The target is a DUF6968 domain-containing protein from Phenylobacterium.

Target sequence: MTIIAEQTLDLSFTSDKLAARLFAPEQKDEETWVCRFEIGAPINESLDAQGVSSLQALALALKSLSAALYSSELYRNGQLGAFGEFNGYLGIPAPGIFKDIAPFTF

Starting antibody Fv, with its heavy chain (HC) and light chain (LC) each numbered sequentially: VH: QITLKESGPTLVKPTQTLTLTCTFSGFSLTSFAIAVSWIRQPPGKALEWLALIFSSGLTFNNPSLKSRLTVTKDTSKNQVVLTMTNMDPVDTATYYCARMTLIFDFDYWGQGTLVTVSS VL: DIQMTQSPSSLSTSVGDRVTITCRASQGIGDSVAWYQQKPGKAPKLLIYEAVVRASGVASRFSGSGSGTDFTFTISSLQPEDVATYFCQQTDLLPGTFGQGTKLEIK

In silico complex, binder last:
């Protein structure tokens, strides 16, 4: 599996970074494409998104990755940041409901 | 095999508090990818989403009911609990718990429990 | 809240016929629509998500299409076991609102 995109995220309690990664979509069968995402320690989540095309599988993987980050305990506690900031934005679009609970408007 | 099951009282008097428990198996709320949601269906009417809880403990309540709803979890027991205050006859419905995906659809549902609110 | 307007409210047709059910969202929601089948006295079962993706184990005669505000659910060849009520749901914003349902019957 090939990494096609990566975002490193900041943790408020360590200088270590949390990696969020997308992998190249792969065809599972005649009708289904799969795109994997991974989130590193301390979240440690790995999931496959499915779609009817490679592009849709990628889009759904990104949407799912975003929901996983913005719904995390680290985010809820204000411990997850991006680009050296802990202002509620993680460098990727979020579902609207998570913006209402962000530490700051974004 | 993923299953969910609702349990609790089937008859509640007006003004009382309803407490329902969702017990599930085949998955755990230790995974960051998963939430459990409560949905109700009044007899002959459309489904209405009530509330959800993520594995992180983050909750969202339907704004129209938010002051009446509390959702909690017990990760070790694979349980999610809904509490709904000040029940009224209009709250008579079948109550479901369901697993919510990260894209907000519901891929597994319990069989539901009918709760009747009447004097 | 995003309103989901579903039509028709009921439909009676023959085995082997093509069935089409539509939902219209009150605002643009991209592809964020799910379709459910609910048999009497049973919980809904997810058939289609993100407008077009068939859920695991769902028969190929079930499909979805559309984007933006207008969405279509299709059964290519109706089978006796497909008698149910079908619901759409918008999955763009919480609370995820449901259409009122389409009761499907066989003549």
């Amino acid at each position: 599996m090939t990494i096609i995109a990566e975002q490193t995220l900041d943790l408020s309690f360590t200088s270590d970074k949390l990696a969020a990664r997308l992998f190249a979509p792969e065809q599972k069968d005649e009708e289904t494409w799969v795109c994997r995402f991974e989130i590193g320690a301390p979240i440690n989540e790995s999931l496959d998104a499915q779609g009817v095309s490679s592009l849709q599988a990628l889009a759904l993987a990104l949407k799912s990755l975003s929901a996983a980050l913005y719904s995390s305990e680290l985010y809820r506690n204000g411990q997850l940041g991006a680009f050296g900031e802990f202002n509620g934005y993680l460098g990727i679009p979020a579902p609207g409901i998570f913006k209402d609970i962000a530490p700051f408007t974004f | 095999q993923i299953t969910l099951k609702e349990s609790g009282p089937t008859l509640v008097k007006p003004t009382q508090t309803l407490t329902l428990t969702c017990t599930f198996s085949g998955f755990s709320l230790t995974s960051f990818a998963i939430a459990v949601s409560w949905i109700r269906q009044p007899p002959g009417k459309a489904l209405e989403w009530l509330a959800l809880i993520f594995s992180s403990g983050l909750t969202f309540n339907n704004p129209s009911l938010k002051s009446r709803l509390t959702v909690t979890k017990d990760t070790s027991k694979n349980q999610v609990v809904l509490t709904m205050t000040n029940m009224d006859p209009v709250d008579t419905a079948t109550y479901y718990c369901a697993r919510m995906t990260l894209i907000f659809d519901f891929d597994y549902w319990g069989q539901g429990t009918l709760v009747t609110v009447s004097s | 809240d995003i309103q989901m307007t579903q039509s028709p409210s009921s439909l009676s047709t023959s085995v082997g016929d093509r069935v089409t059910i539509t939902c219209r969202a009150s605002q643009g929601i991209g592809d964020s629509v799910a379709w459910y089948q609910q048999k009497p006295g049973k919980a809904p079962k997810l058939l289609i998500y993100e407008a077009v993706v068939r859920a695991s184990g769902v028969a190929s005669r079930f499909s979805g299409s559309g984007s933006g505000t207008d969405f279509t659910f299709t059964i290519s060849s109706l089978q006796p076991e497909d008698v149910a009520t079908y619901f759409c749901q918008q999955t763009d914003l919480l609370p995820g609102t449901f259409g009122q349902g389409t009761k499907l019957e066989i003549k």

All structures and outcomes described here are computed predictions, not laboratory measurements.

The first variant, HC A33L, is expected to bind about as well as the starting design. In CDR-H1, Ala33 only grazes target Glu45, whereas leucine packs against it and reaches target Phe37 and Leu47. The added contact brings no evident benefit, so the starting design remains the current lead.

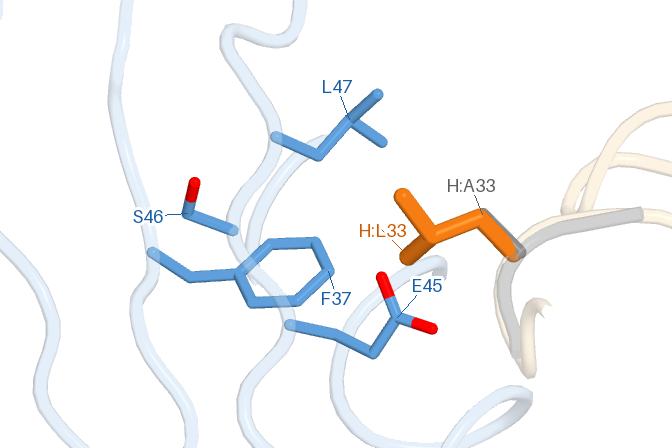
HC A33L, with the old side chain in gray, the new one in orange, and target Phe37, Glu45, Ser46 and Leu47 in blue. These views use one predicted model apiece and draw its polar contacts as dashes; a bond that most other predictions lack is treated as absent in the text.

HC F104S, in CDR-H3, gives a better predicted binder. Phenylalanine lies against target Pro95 and Phe98, while serine merely brushes target Ile97, and HC Phe60 loses its packing with target Ile101. Lost contacts do not explain a gain, though the large ring may have fitted awkwardly. This variant becomes the current lead.

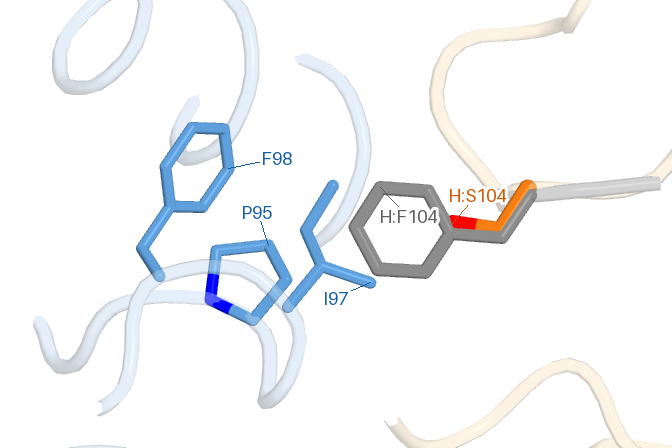
HC F104S beside target Pro95, Ile97 and Phe98.

At the same position, HC S104G is expected to hurt. Serine's light touch on target Ile97 disappears, and glycine makes no lasting contact. Glycine also allows more backbone motion, which may leave the loop less ready to bind. Ser104 stays.

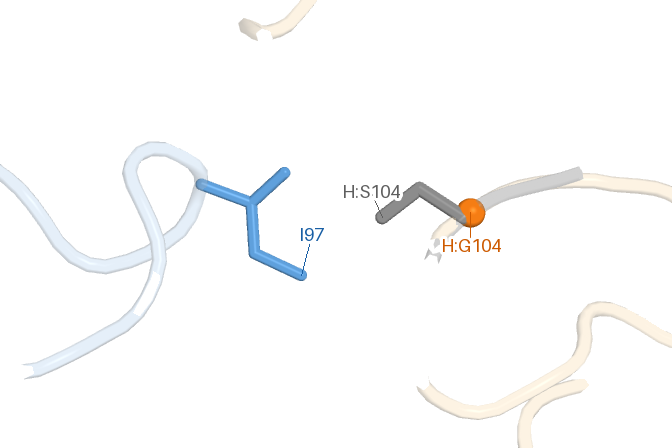
HC S104G near target Ile97.

Combining HC F32R in CDR-H1 with HC F54K in CDR-H2 yields a far poorer predicted binder. In the current lead, HC Phe32 rests on target Ser46, and HC Phe54 on target Ser71 and Phe98. The variant cannot be placed reliably on the target, so its contacts are unknown. Flexible, charged side chains probably substitute badly for aromatic packing, but neither swap can be blamed individually. Both are dropped.

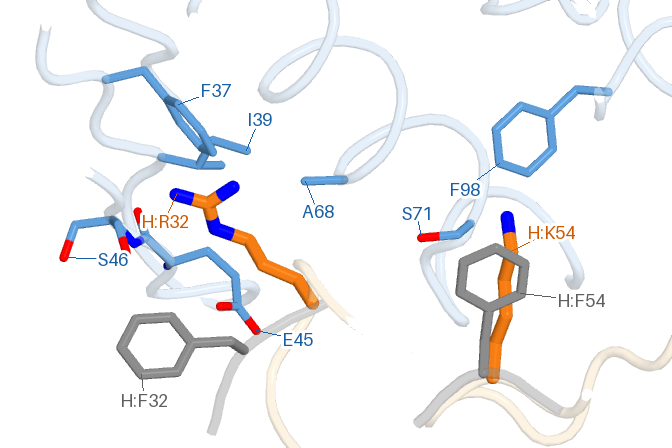
HC F32R and F54K, overlaid on the earlier design's pose, near target Glu45, Ser46, Ser71 and Phe98.

The variant with HC F54L and L58V, both in CDR-H2, is expected to be a much weaker binder. Leu54 gives up the ring's packing on target Ser71 and Phe98 and only skims target Ile101. Val58 meets target Arg76 instead of Phe98 and Ile101, and HC Ser56 loses its hydrogen bond to the target Ser71 backbone. Both swaps preserve hydrophobicity, which suggests that this patch also depends on shape and reach. Neither is kept.

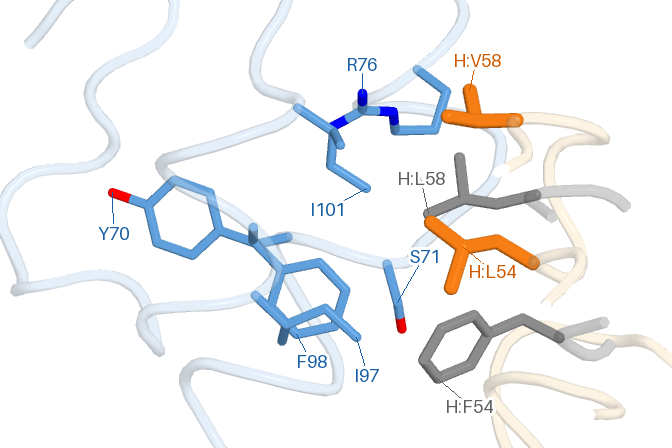
HC F54L and L58V among target Ser71, Arg76, Phe98 and Ile101.

Together, HC F32V and A33L are expected to help. Where Phe32 lay on target Ser46, the compact valine nestles among target Ile43, Glu45, Ala68 and Ser72. Position 33 trades a backbone hydrogen bond to target Glu45 and contact with Ala68 for packing on target Phe37 and Glu45, while HC Ser31 gains a hydrogen bond to that glutamate. A33L alone was neutral, but that design still had HC Phe104, so the benefit may come from either swap or their combination. Both enter the current lead.

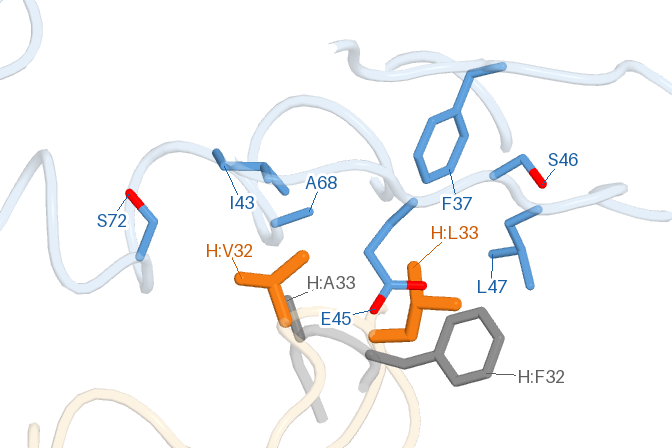
HC F32V and A33L, with the old binder overlaid on the new pose, near target Phe37, Ile43, Glu45, Ala68 and Ser72.

HC L33Y produces a much poorer predicted binder. Tyrosine keeps leucine's contact with target Glu45 but loses target Phe37, and LC Glu50 loses a backbone hydrogen bond to target Gln56. New backbone hydrogen bonds from HC Val32 to target Glu45 and Ser71 do not compensate. A site that accepts alanine and leucine may lack room for a long, rigid ring, and Leu33 is retained.

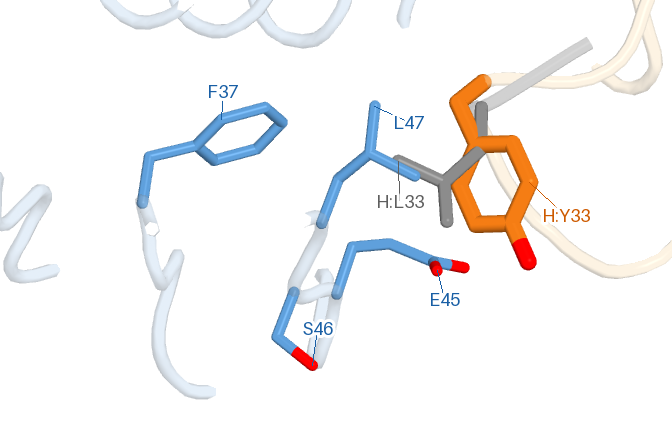
HC L33Y beside target Phe37, Glu45 and Leu47.

Pairing HC L58Q with LC E50M is expected to hurt. Gln58 leaves target Phe98 and Ile101 for Arg76. In CDR-L2, methionine still packs against target Leu60 but lacks the glutamate residue's backbone hydrogen bond to target Gln56. Uncovering the hydrophobic patch beside HC position 58 is a plausible cause, although the swaps are not tested separately. The current lead stands.

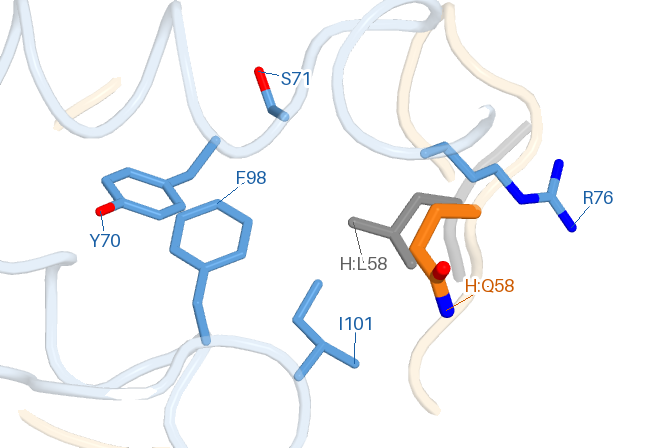
HC L58Q with target Arg76, Phe98 and Ile101.

With HC F60V in CDR-H2, the design is expected to be a far weaker binder. The phenylalanine contacts target Phe98, whereas valine contacts target Ile101, and neighboring HC Leu58 also loses its hold on Phe98. Despite contacts gained elsewhere, the ring seems important both for covering the target and for supporting its neighbor. Phe60 stays.

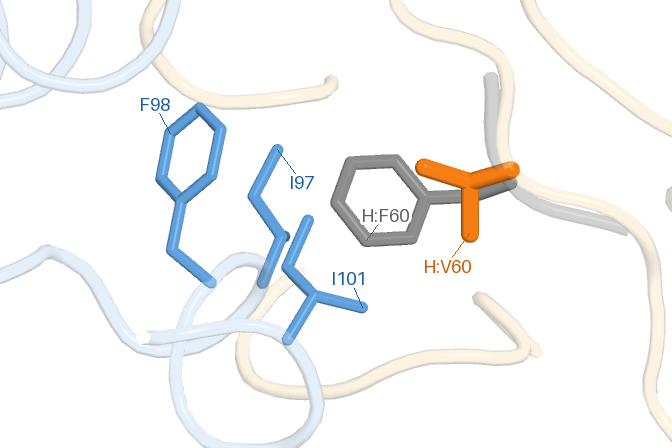
HC F60V near target Ile97, Phe98 and Ile101.

HC V32I leaves predicted binding about the same. Like valine, isoleucine packs against target Ile43, Glu45 and Ala68, though it no longer engages Ser72. HC Leu33 and Leu58 gain some packing, while HC Gly57 loses its backbone hydrogen bond to target Arg76. Either beta-branched side chain appears to fit, and the current lead keeps valine.

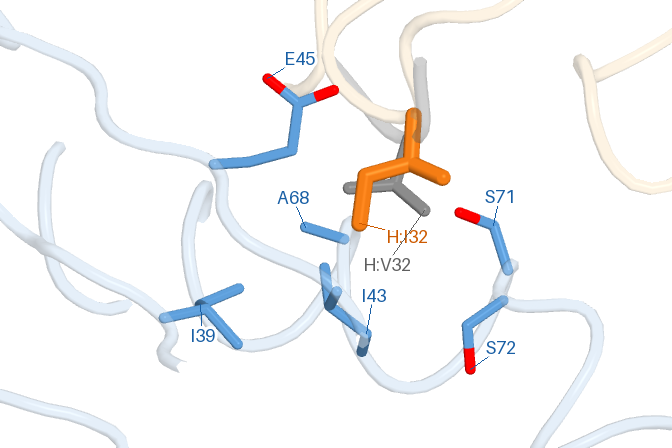
HC V32I among target Ile43, Glu45, Ala68 and Ser72.

The framework swap LC Y49T is expected to make little difference. Tyrosine hardly reaches target Gln50, and threonine has no persistent target contact. There is probably little interaction to lose at this edge of the interface. The swap is not carried forward.

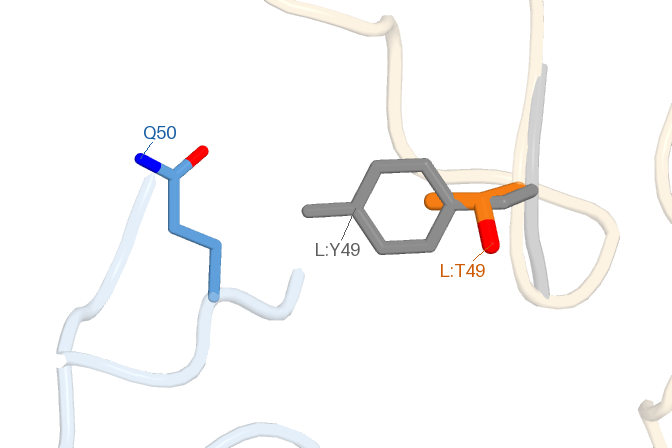
LC Y49T near target Gln50.

In CDR-L3, LC L94V gives a comparable predicted binder. Both side chains rest against target Ile97, so the shorter hydrophobic group seems sufficient. LC Ser32 gains a hydrogen bond to target Lys63 without clear overall benefit, and Leu94 remains.

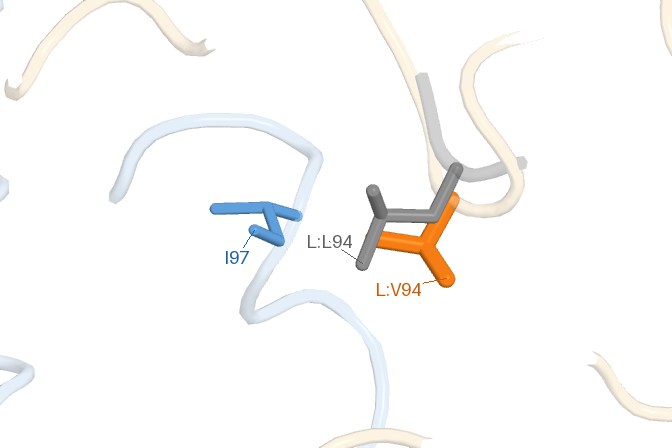
LC L94V beside target Ile97.

The variant carrying HC G57Q and S104V is expected to be a weaker binder. In CDR-H2, Gly57 hydrogen-bonds through its backbone to target Arg76, which glutamine only grazes. Val104, like serine, just brushes target Ile97. Glycine may permit a turn that glutamine strains, or valine may crowd CDR-H3; the pair cannot distinguish these explanations. Neither swap is adopted.

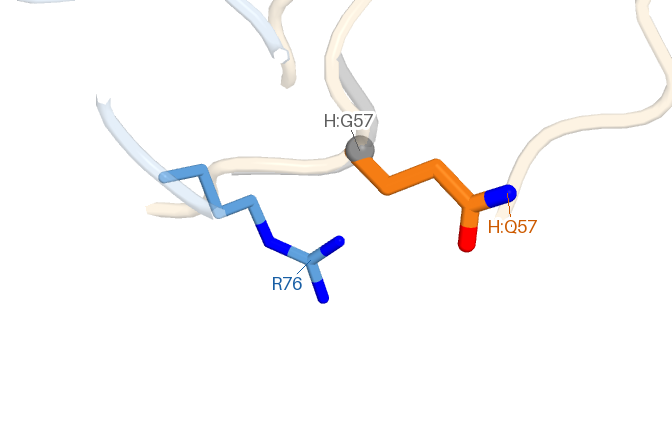
HC G57Q next to target Arg76.

LC G96L, in CDR-L3, is expected to help. Glycine has no stable target contact, and leucine touches target Ile97 only lightly. Elsewhere, however, HC Ile103 gains packing on target Leu60, and LC Ser32 hydrogen-bonds to target Lys63. The benefit may be indirect, with leucine filling space and steadying adjacent loops. This variant becomes the current lead.

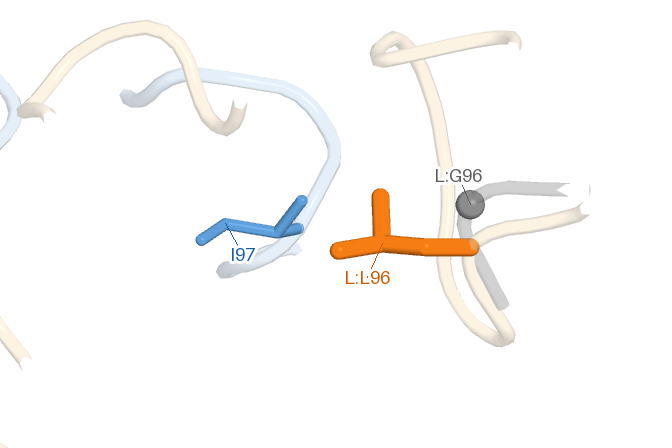
LC G96L near target Ile97.

HC S56N, in CDR-H2, makes a poorer predicted binder. Serine hydrogen-bonds to the target Ser71 backbone, packs against target Ser72 and Glu73, and bonds through its own backbone to target Arg76. Asparagine preserves all this, adding packing and a hydrogen bond to the target Ser72 backbone. The contacts do not explain the decline, though burying a larger polar group may cost more than it returns. Ser56 is kept.

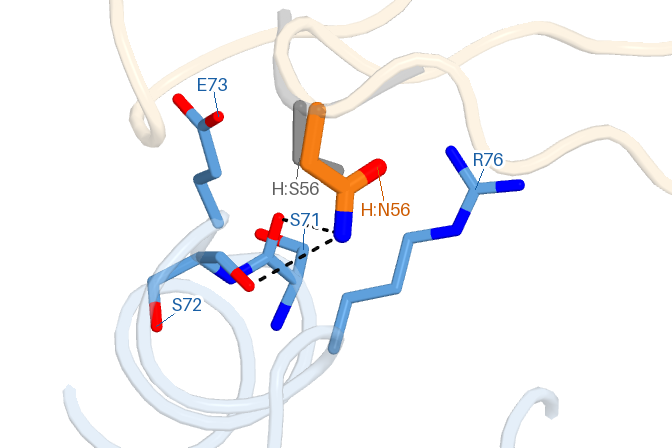
HC S56N with target Ser71, Ser72, Glu73 and Arg76.

Introducing HC L102W in CDR-H3 and LC V53N in CDR-L2 is expected to hurt greatly. Leu102 lies along a target helix at Ser64, Ala67 and Ala68. Tryptophan hydrogen-bonds to target Ser64 and reaches Leu47 but abandons the alanines. LC Asn53 replaces valine's glancing contacts with a hydrogen bond to target Gln56. Meanwhile, HC Ile103 loses target Leu60 and Lys63, and LC Ser32 loses its bond to that lysine. The bulky indole may displace the loop, although the LC swap could contribute. Both are discarded.

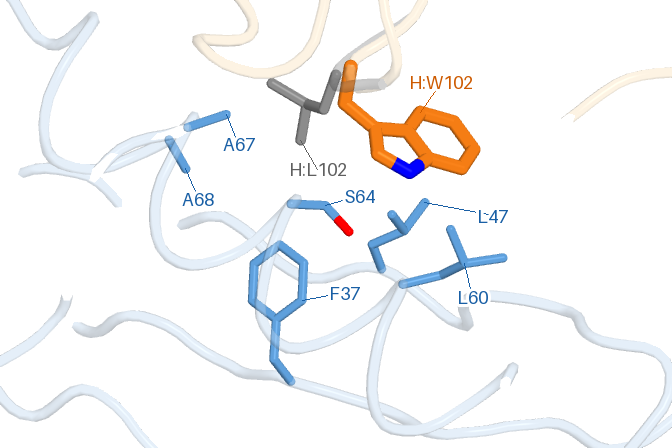
HC L102W among target Leu47, Leu60, Ser64, Ala67 and Ala68.

HC F54N with LC Y49L results in a far poorer predicted binder. Asn54 replaces aromatic packing on target Ser71 and Phe98 with a hydrogen bond to the Ser71 backbone, and HC Val32, Ser56 and Leu58 each lose some packing. LC Leu49 loses tyrosine's faint contacts with target Gln50 and Leu60. Since LC position 49 tolerated threonine earlier, the missing HC ring is the likelier cause. The current lead is unchanged.

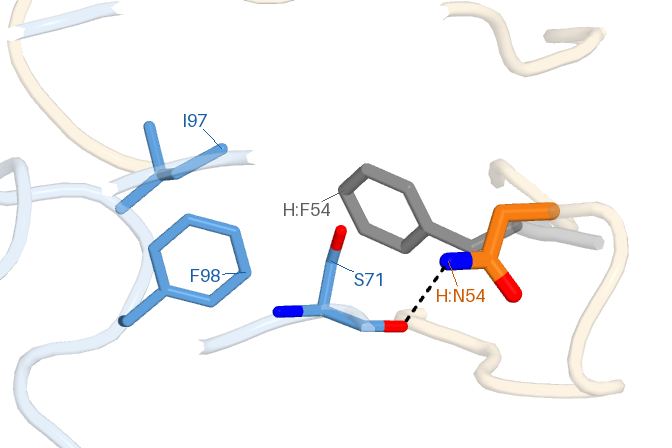
HC F54N beside target Ser71, Ile97 and Phe98.

HC F54Y is expected to neither help nor hurt appreciably. Tyrosine packs against target Ser71 and Phe98 as phenylalanine does, and HC Leu102 picks up contact with target Phe37. This supports the inference that position 54 needs an aromatic ring and can accommodate a hydroxyl. Phe54 stays.

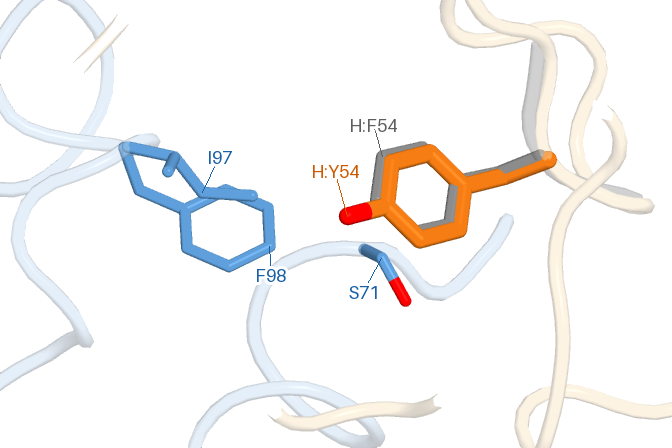
HC F54Y beside target Ser71, Ile97 and Phe98.

The best design overall carries HC F32V, A33L and F104S together with LC G96L, and is expected to be a much stronger binder than the starting Fv.

Final sequence: VH: QITLKESGPTLVKPTQTLTLTCTFSGFSLTSVLIAVSWIRQPPGKALEWLALIFSSGLTFNNPSLKSRLTVTKDTSKNQVVLTMTNMDPVDTATYYCARMTLISDFDYWGQGTLVTVSS VL: DIQMTQSPSSLSTSVGDRVTITCRASQGIGDSVAWYQQKPGKAPKLLIYEAVVRASGVASRFSGSGSGTDFTFTISSLQPEDVATYFCQQTDLLPLTFGQGTKLEIK

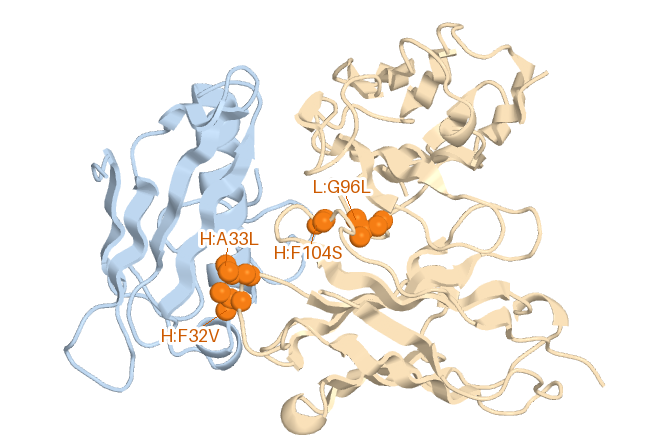
The final complex, with the target in pale blue, the binder in pale orange, and side chains that differ from the start as orange spheres.

Against this target, the predictions favor a hydrophobic CDR-H2 face over target Phe98 and Ile101: phenylalanine or tyrosine at HC 54, leucine at HC 58 and phenylalanine at HC 60. Between them, the small HC Ser56 and Gly57 supply hydrogen bonds around target Ser71 and Arg76. In CDR-H1, they favor valine or isoleucine at HC 32 with leucine at HC 33, covering target Phe37, Ile43 and Ala68 while HC Ser31 bonds to target Glu45.

The favored CDR-H3 lays aliphatic HC Leu102 and Ile103 along the target helix from Leu60 to Ala68, with serine preferred to phenylalanine or glycine at HC 104. Near target Ile97, leucine or valine suits LC 94, and leucine is preferred to glycine at LC 96. LC Ser32 and Arg54 add modelled polar contacts with target Lys63 and Glu31, although neither is varied.

The predictions argue against removing the rings at HC 54 and 60, or placing tyrosine at HC 33 or asparagine at HC 56. With less certainty, because the swaps come in pairs, they also disfavor positive charge at HC 32 and 54, a shorter or polar residue at HC 58, and added bulk at HC 57 or 102. They favor side chains that fit and preserve their neighbors' packing over those that merely add a hydrogen bond.